Interviewer: What surface of the target does the binder cover?

Designer: A mostly helical face of an AfsR/SARP family transcriptional regulator from Bacillales, where exposed hydrophobic side chains lie among many glutamates. The structures and outcomes here are all computed predictions, untested by experiment.

Interviewer: The target sequence is: MSLFQQVTFVDGGQEIPLRWRTAKVQQLFLYLVQHRGTTVNKTAIIELLWPELEPEKANHQLYTAIYHIRKTLAPFSKYFQISNTSEGYKVKLEQTSLDVEQFERFFRSDLSLSAETIDEYEQAIALCRGDYLQEHNYIWAESERQRLQLQWVQTALKMVDWYYANDEWDKAITLCLDICQRYPLEEEAYFFLMKIFADMGRHSSVHKQYDQLTSVLWNELQEQPNPANTEWYQLWKQKNKE

The starting design, a 71-residue minibinder, is: MRRRREKMSPEERELFIQLLKAQRRLRRAKDPEEIEALIAEIKALFEALAQFSGAMDPERFIRALEEFGRR

Predicted starting complex, target first:
Amino acid sequence: MSLFQQVTFVDGGQEIPLRWRTAKVQQLFLYLVQHRGTTVNKTAIIELLWPELEPEKANHQLYTAIYHIRKTLAPFSKYFQISNTSEGYKVKLEQTSLDVEQFERFFRSDLSLSAETIDEYEQAIALCRGDYLQEHNYIWAESERQRLQLQWVQTALKMVDWYYANDEWDKAITLCLDICQRYPLEEEAYFFLMKIFADMGRHSSVHKQYDQLTSVLWNELQEQPNPANTEWYQLWKQKNKE
Amino acid sequence: MRRRREKMSPEERELFIQLLKAQRRLRRAKDPEEIEALIAEIKALFEALAQFSGAMDPERFIRALEEFGRR
């Protein structure tokens, strides 16, 4: 099952469309999947999905939504199990590879980066095809999106540093551009690009990256680049005026 | 990321921008007291955002930030 970028379920090499009765039924399922293996309290679900309804009506909506989830998942019951208690509902995923969990296991392994492990790093960052639940604007997913972004960016920048130190400049540039495209506010990626382009003698590209960084920080946050980046750029410009 | 912010209320969007700014400051911070204050600020901003959702649980992210801040 994939939760990065597009939510997909694959069985036997085939993508299986999970069809939801309504957008709220889909949201409830994905909320339970985020908390997989843990009971989610009924009050929390009601406050999320039906905050405007009186408790009795909200409980009926919840019961109906769970019924529809069970109906959709019935053909796949060996992979998805929904249980309930008096307190709430839990989804358990079994015999299912989840891309978020695969990436998390890699990150927690704290594997040292070397020539022997770079391929494992490449496989791990490739799991993250896009943001966690990218196609959905669920506010409740935002803290998990940012947590996974923090981990992915840390991993990717470690790889950039390794590629750069090992003269794999094309791979370092490609990965930095991917970071900037996914996360335009990730300032360190622009800083690596500027340093790599400077070492290559690609001076117009250094200016371009600094200008793009300055523009995005101002437009989005009304802030300037970090002083260290600005100082590096000004010193570099001084040395290369000629 | 911009599409998600465009669908937020003005109040939610402002909280989200403050989160981004606080995280940028956290990445630059070296003083342990400043790091702790920034993590507390980020936690409070997530708690304020949770008032719009009621369902957000930021604890895993706060722990990740604490590990990042310890370097």
């Amino acid at each position: 099952m994939s939760l990065f970028q597009q939510v997909t379920f694959v069985d036997g090499g085939q993508e299986i469309p999970l069809r939801w009765r309504t957008a709220k039924v889909q949201q409830l399922f994905l909320y339970l999947v985020q908390h997989r293996g843990t009971t989610v309290n009924k009050t929390a679900i009601i406050e999320l999905l039906w905050p405007e309804l009186e408790p009795e009506k909200a409980n009926h909506q919840l019961y109906t939504a769970i019924y529809h989830i069970r109906k959709t998942l019935a053909p796949f019951s060996k992979y998805f199990q929904i249980s309930n208690t008096s307190e709430g509902y839990k989804v358990k995923l079994e015999q299912t590879s989840l891309d978020v969990e695969q990436f998390e296991r890699f990150f927690r392994s704290d594997l040292s980066l070397s020539a022997e492990t770079i391929d494992e790093y490449e496989q791990a960052i490739a799991l993250c095809r896009g943001d966690y639940l990218q196609e959905h604007n669920y506010i409740w997913a935002e803290s998990e999106r940012q947590r996974l972004q923090l981990q992915w960016v840390q991993t990717a920048l470690k790889m950039v540093d390794w590629y750069y130190a090992n003269d794999e400049w094309d791979k370092a540039i490609t990965l930095c551009l991917d970071i900037c495209q996914r996360y335009p506010l990730e300032e360190e990626a622009y800083f690596f690009l500027m340093k790599i382009f400077a070492d290559m003698g690609r001076h117009s590209s250094v200016h371009k990256q600094y200008d793009q960084l300055t523009s995005v920080l101002w437009n989005e946050l009304q802030e300037q680049p970090n002083p260290a980046n600005t100082e590096w750029y000004q010193l570099w410009k001084q040395k290369n005026k000629e | 990321m911009r599409r998600r912010r465009e669908k937020m209320s003005p109040e939610e969007r402002e909280l989200f921008i403050q989160l981004l700014k606080a995280q940028r400051r956290l990445r630059r911070a070296k003083d342990p007291e400043e790091i702790e204050a920034l993590i507390a600020e980020i936690k409070a901003l997530f708690e304020a955002l949770a008032q719009f959702s009621g369902a957000m649980d930021p604890e895993r992210f706060i722990r990740a930030l604490e590990e990042f801040g310890r370097r």

How do they meet?

Designer: Binder helices 1 and 2 offer arginines to acidic target residues. The loop after helix 3 lies against target Y31, I139 and W140, and helix 4 follows the target helix from S143 to Q154. Each round makes swaps in the reference, the best binder so far.

Interviewer: Round 1 swaps K to E at position 21, R to Y at position 28 and F to Y at position 46.

Designer: That ranks far worse, so the start remains the reference. Binder K21 hydrogen-bonds to the backbone of target L221; glutamate loses that bond and puts negative charge beside target E223, a plausible penalty. Binder Y28 also trades contact with target N226 for a bond to the E188 backbone.

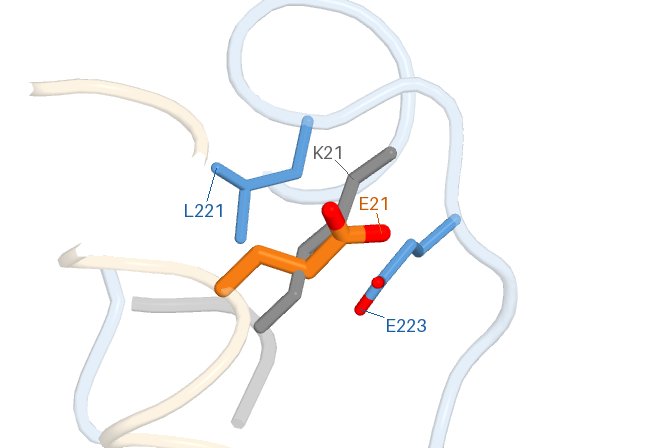
K to E at binder position 21 near target L221 and E223, with the old side chain gray, the new one orange and target residues blue. Throughout, dashed lines are the polar contacts of just the one model drawn; the discussion ignores those that don't recur across predictions.

Interviewer: Round 2 has A to G at position 55, R to N at position 60 and F to L at position 68.

Designer: The set is predicted to be neutral and is not kept. Binder G55 preserves the backbone bond to target Y31, but N60 gives up a salt bridge to target E144. It also removes positive charge near target R108 and R147, so the effects may cancel.

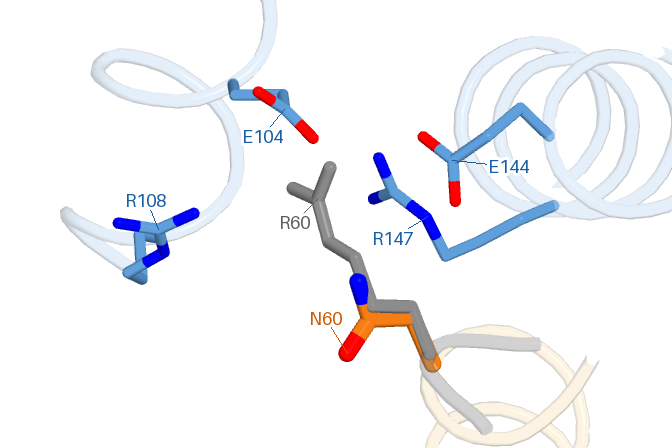
R to N at binder position 60, with target E104, R108, E144 and R147.

Interviewer: Round 3 brings K to E at position 7, F to V at position 16, P to F at position 58 and A to N at position 64.

Designer: Together they are predicted to diminish binding. The smaller binder V16 no longer reaches target E142, while N64 still rests against target R147 and E7 settles against target N137. These modest changes don't identify a culprit.

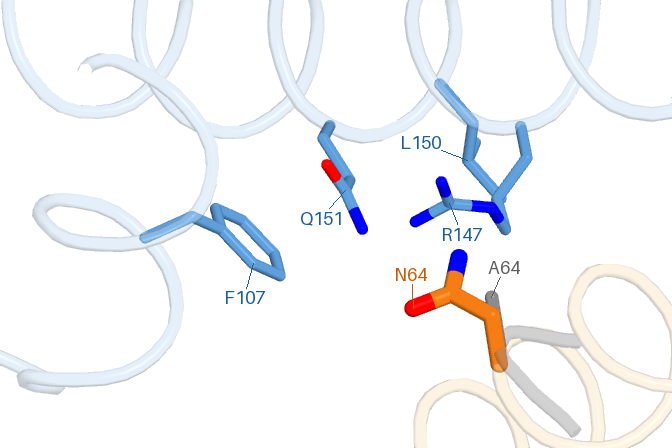
A to N at binder position 64, with target F107, R147, L150 and Q151.

Interviewer: And round 4, with G to N at position 54, M to F at position 56, R to H at position 60 and F to W at position 61?

Designer: This design is predicted to bind far worse. Binder F56 loses the methionine's packing on target I139 and W140, H60 loses the bridge to target E144, and W61 loses target R147. Larger rings may fit poorly along this helix, though no swap is tested alone.

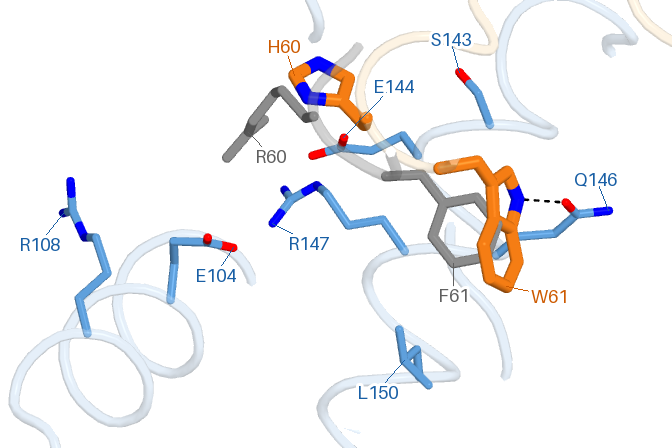
F to W at binder position 61 and R to H at position 60, with target S143, E144, Q146 and R147.

Interviewer: Round 5 tries F to V at position 16, R to S at position 24, L to P at position 49 and S to A at position 53.

Designer: It ranks about level with the reference, which stays. Serine is too short for binder R24's salt bridges to target E187 and E223, so the contacts explain this poorly. New contacts from binder R4 and L15 may compensate.

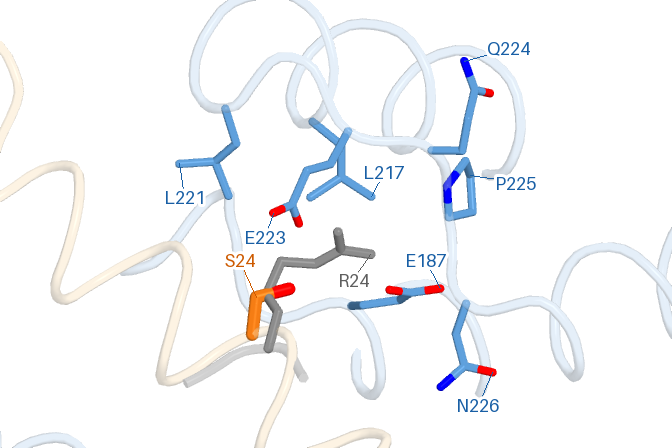
R to S at binder position 24, with target E187, L217, L221 and E223.

Interviewer: Round 6 pairs K to L at position 21 with F to Q at position 68.

Designer: Predicted binding hardly moves, and neither is adopted. Binder L21 lies against target L221 and E223 without the lysine's hydrogen bond, suggesting that the bond is dispensable. Binder Q68 keeps target L150 but lets go of Q154.

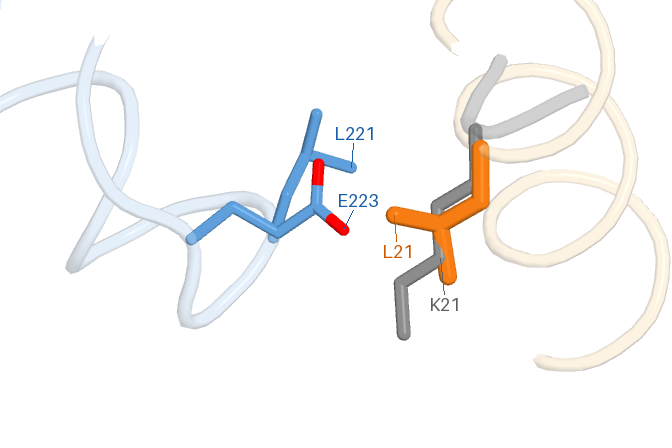
K to L at binder position 21, with target L221 and E223.

Interviewer: Round 7 makes K to R at position 7, E to P at position 12, R to Y at position 24 and F to I at position 68.

Designer: The combination is predicted to be deleterious. Binder Y24 hydrogen-bonds to target E187 but cannot form salt bridges, and I68 loses target Q154. Similar losses were tolerated in rounds 5 and 6, so the tyrosine's bulk or the proline in helix 2 may matter too.

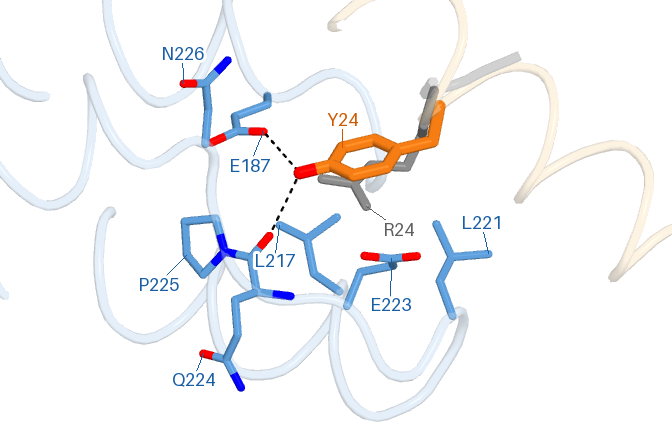
R to Y at binder position 24, with target E187, L217, E223 and Q224.

Interviewer: Round 8 is G to P at position 54 and F to M at position 61.

Designer: The pair is predicted to boost binding and becomes the reference. Binder M61 touches target S143, Q146 and R147 just as phenylalanine does, perhaps fitting more easily because it flexes. Binder P54 has no lasting target contact but may stiffen the loop, where neighbouring A55 now meets target W140.

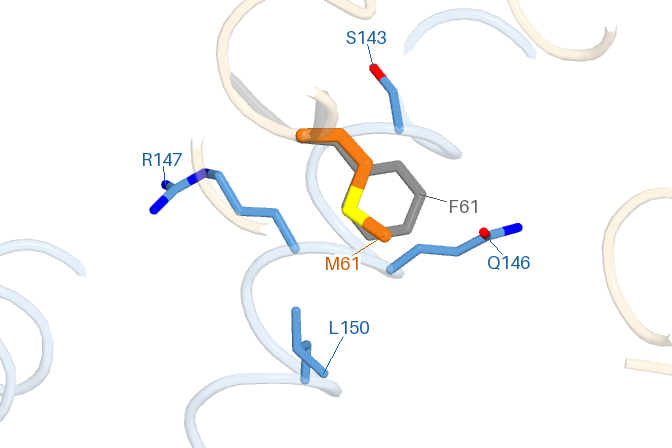
F to M at binder position 61, with target S143, Q146, R147 and L150.

Interviewer: Round 9 combines E to D at position 12, F to Y at position 16, R to A at position 28 and A to L at position 64.

Designer: The predicted effect is neutral, so the reference holds. Binder L64 reaches target F107, L150 and Q151 as well as R147, and Y16 adds a hydrogen bond to target E142, while A28 drops one to target N226. Added contact need not bring a net gain.

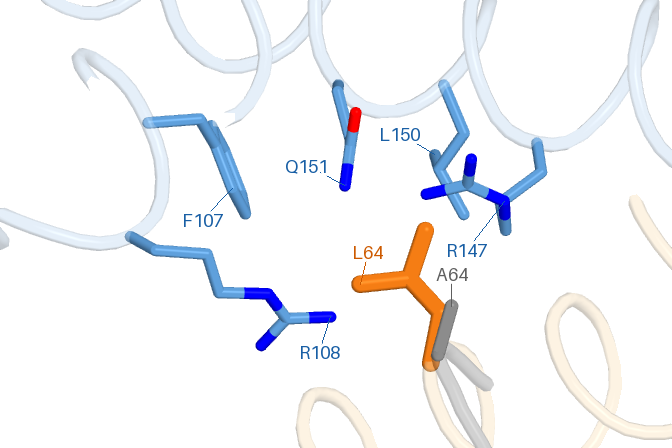
A to L at binder position 64, with target F107, R147, L150 and Q151.

Interviewer: What about round 10: L to V at position 20, K to Y at position 21 and M to F at position 61?

Designer: It ranks worse. All three keep their target partners, although binder R5 loses its bridge to target E220. The result fits a preference for methionine at 61, but the other swaps could equally be responsible.

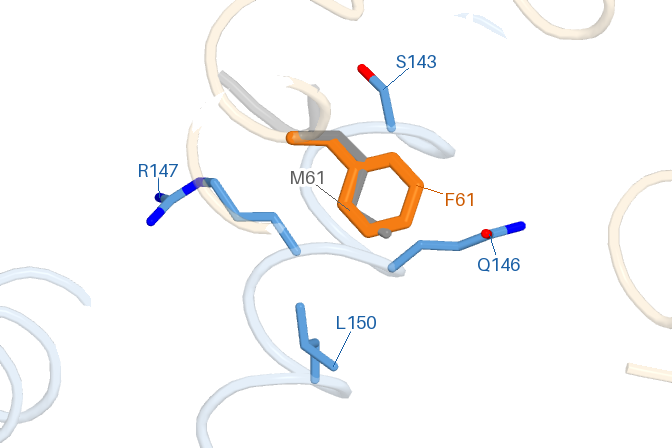
M to F at binder position 61, with target S143, Q146, R147 and L150.

Interviewer: Round 11 takes L to V at position 19, P to A at position 58 and E to L at position 67.

Designer: These are predicted to leave binding much the same and are set aside. Binder positions 19 and 58 only graze the target before and after. Binder L67 forfeits a salt bridge to target R108, at no evident net cost.

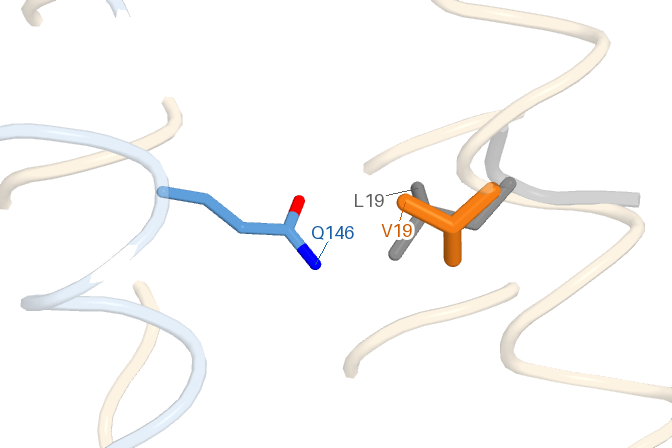
L to V at binder position 19, with target Q146.

Interviewer: Round 12 introduces M to E at position 56, A to L at position 64 and F to W at position 68.

Designer: The result is predicted to bind worse. Binder E56 gains hydrogen bonds to target S143, and W68 gains one to target Q154, but binder F16, F46 and M61 all lose packing. A carboxylate beside target W140 and acidic E142 may cost more than its bonds return.

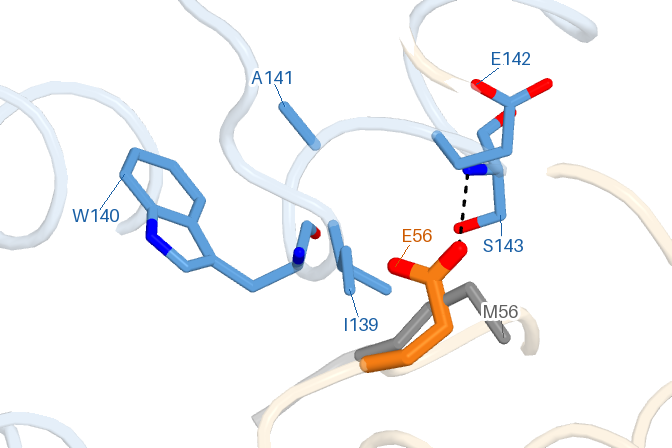
M to E at binder position 56, with target I139, W140, E142 and S143.

Interviewer: In round 13, it is K to A at position 7 and D to E at position 57.

Designer: Those two are predicted to be deleterious. Binder A7 largely withdraws from target N137. The longer E57 gains a hydrogen bond to target H35, but neighbouring binder M56 comes away from target W140 and S143, hinting at a displaced loop.

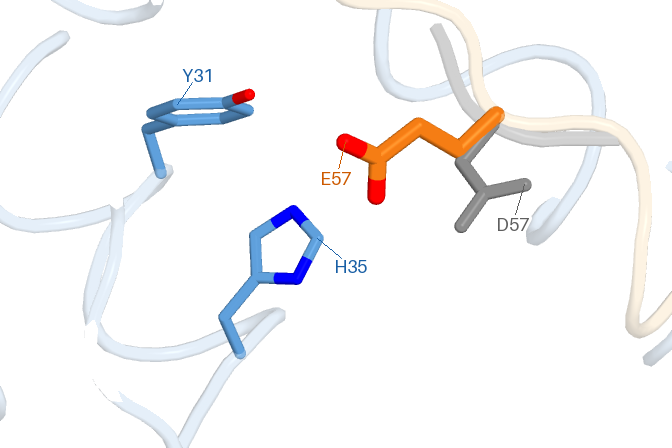
D to E at binder position 57, with target Y31 and H35.

Interviewer: Round 14 has K to A at position 7, E to K at position 36, A to G at position 55 and M to L at position 56.

Designer: This set is predicted to be beneficial, and all four enter the reference. Binder L56 adds target I139 to its contacts with W140 and S143. Binder G55 sheds packing, yet the loop seems to settle, with S53 bonding to the target W140 backbone and P54 meeting target E47. Binder K36 stays clear of the target. Alanine at 7 appears here too, which shifts suspicion for round 13 toward E57.

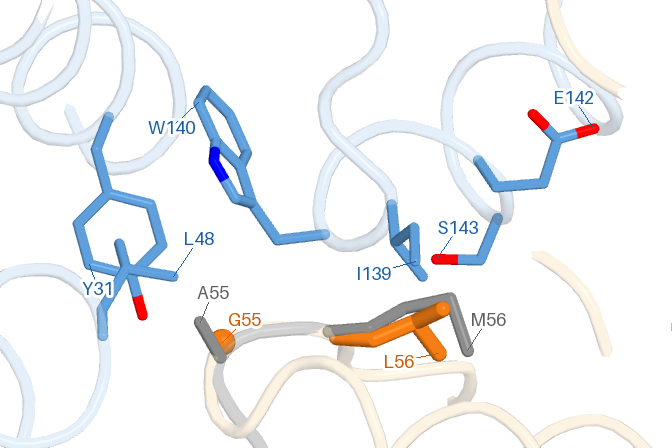
M to L at binder position 56 and A to G at position 55, with target Y31, L48, I139 and W140.

Interviewer: Round 15 swaps R to A at position 3, R to A at position 28 and F to Y at position 68.

Designer: It ranks better and takes over as the reference. Binder Y68 keeps target L150 and Q154, while both alanines only skim the target. Elsewhere, binder L20 gains target L185, P54 gains target L48, and G55 regains its bond to target Y31. Other contacts disappear, so the source of the gain is unclear.

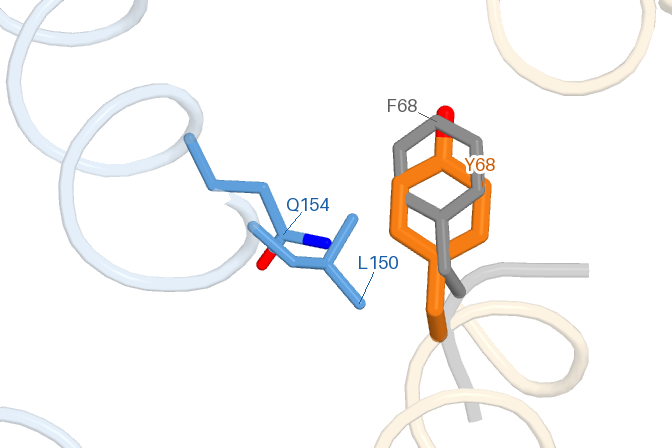
F to Y at binder position 68, with target L150 and Q154.

Interviewer: Round 16 tests F to L at position 16 and R to I at position 24.

Designer: Binding is predicted to diminish. Binder L16 still touches target E142, but I24 exchanges the bridges to target E187 and E223 for packing on L185. A bulky, uncharged residue may suit this acidic patch poorly, which fits both the setback with tyrosine and the tolerance of small serine.

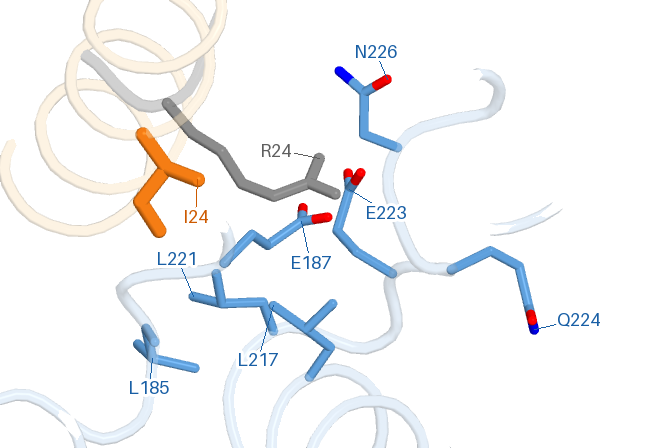
R to I at binder position 24, with target L185, E187, L217 and E223.

Interviewer: Round 17 makes A to Y at position 3, R to H at position 5, R to K at position 27 and G to V at position 55.

Designer: That ranks worse, leaving the reference in place. Binder H5 loses the bridge to target E220, whereas K27 keeps the one to target E186. Binder V55 presses against target L48 and W140 but loses the backbone bond to Y31, so a branched side chain may shift the loop.

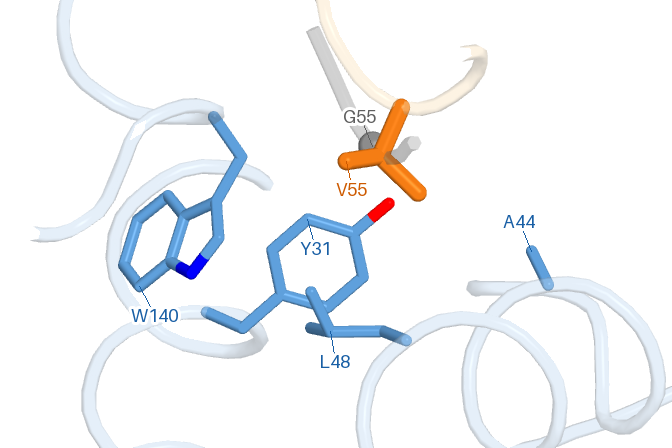
G to V at binder position 55, with target Y31, A44, L48 and W140.

Interviewer: Which design comes out best overall?

Designer: The one from round 15, which also carries the swaps of rounds 8 and 14. It ranks far better than the start, and its interface is predicted with confidence.

Its sequence is: MRARREAMSPEERELFIQLLKAQRRLRAAKDPEEIKALIAEIKALFEALAQFSPGLDPERMIRALEEYGRR

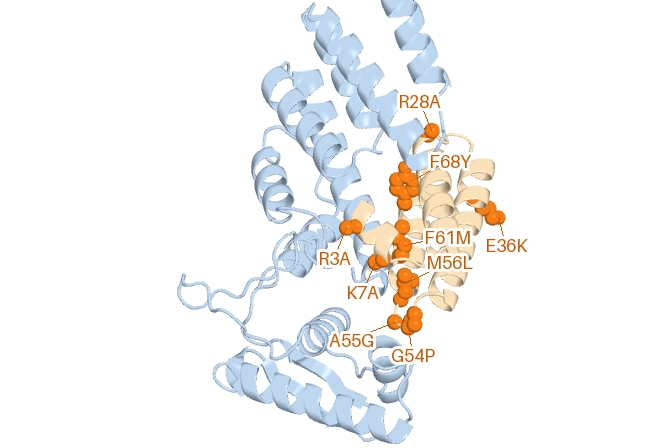
The final complex, with the target pale blue, the binder pale orange and side chains that differ from the start as orange spheres.

Interviewer: So what does this target want from a binder?

Designer: With the caveat that swaps always came in groups, the predictions favor positive charge facing its acidic patches. Binder R4 pairs with target D131 and E142, R5 with target E220, R24 with target E187 and E223, and R27 with target E186. Beside these, binder L20 covers target L185 and L221.

In the binder loop, they favor proline at 54, a small residue at 55 with its backbone bonded to target Y31, leucine at 56 against target I139 and W140, and aspartate at 57. On helix 4, they favor flexible methionine at 61 along target S143, Q146 and R147, and tyrosine at 68 over target L150 and Q154, though leucine and glutamine seem tolerated there.

The predictions lean against glutamate at binder positions 21, 56 and 57, bulky uncharged residues at 24, valine at 55, and aromatic rings at 56 and 61.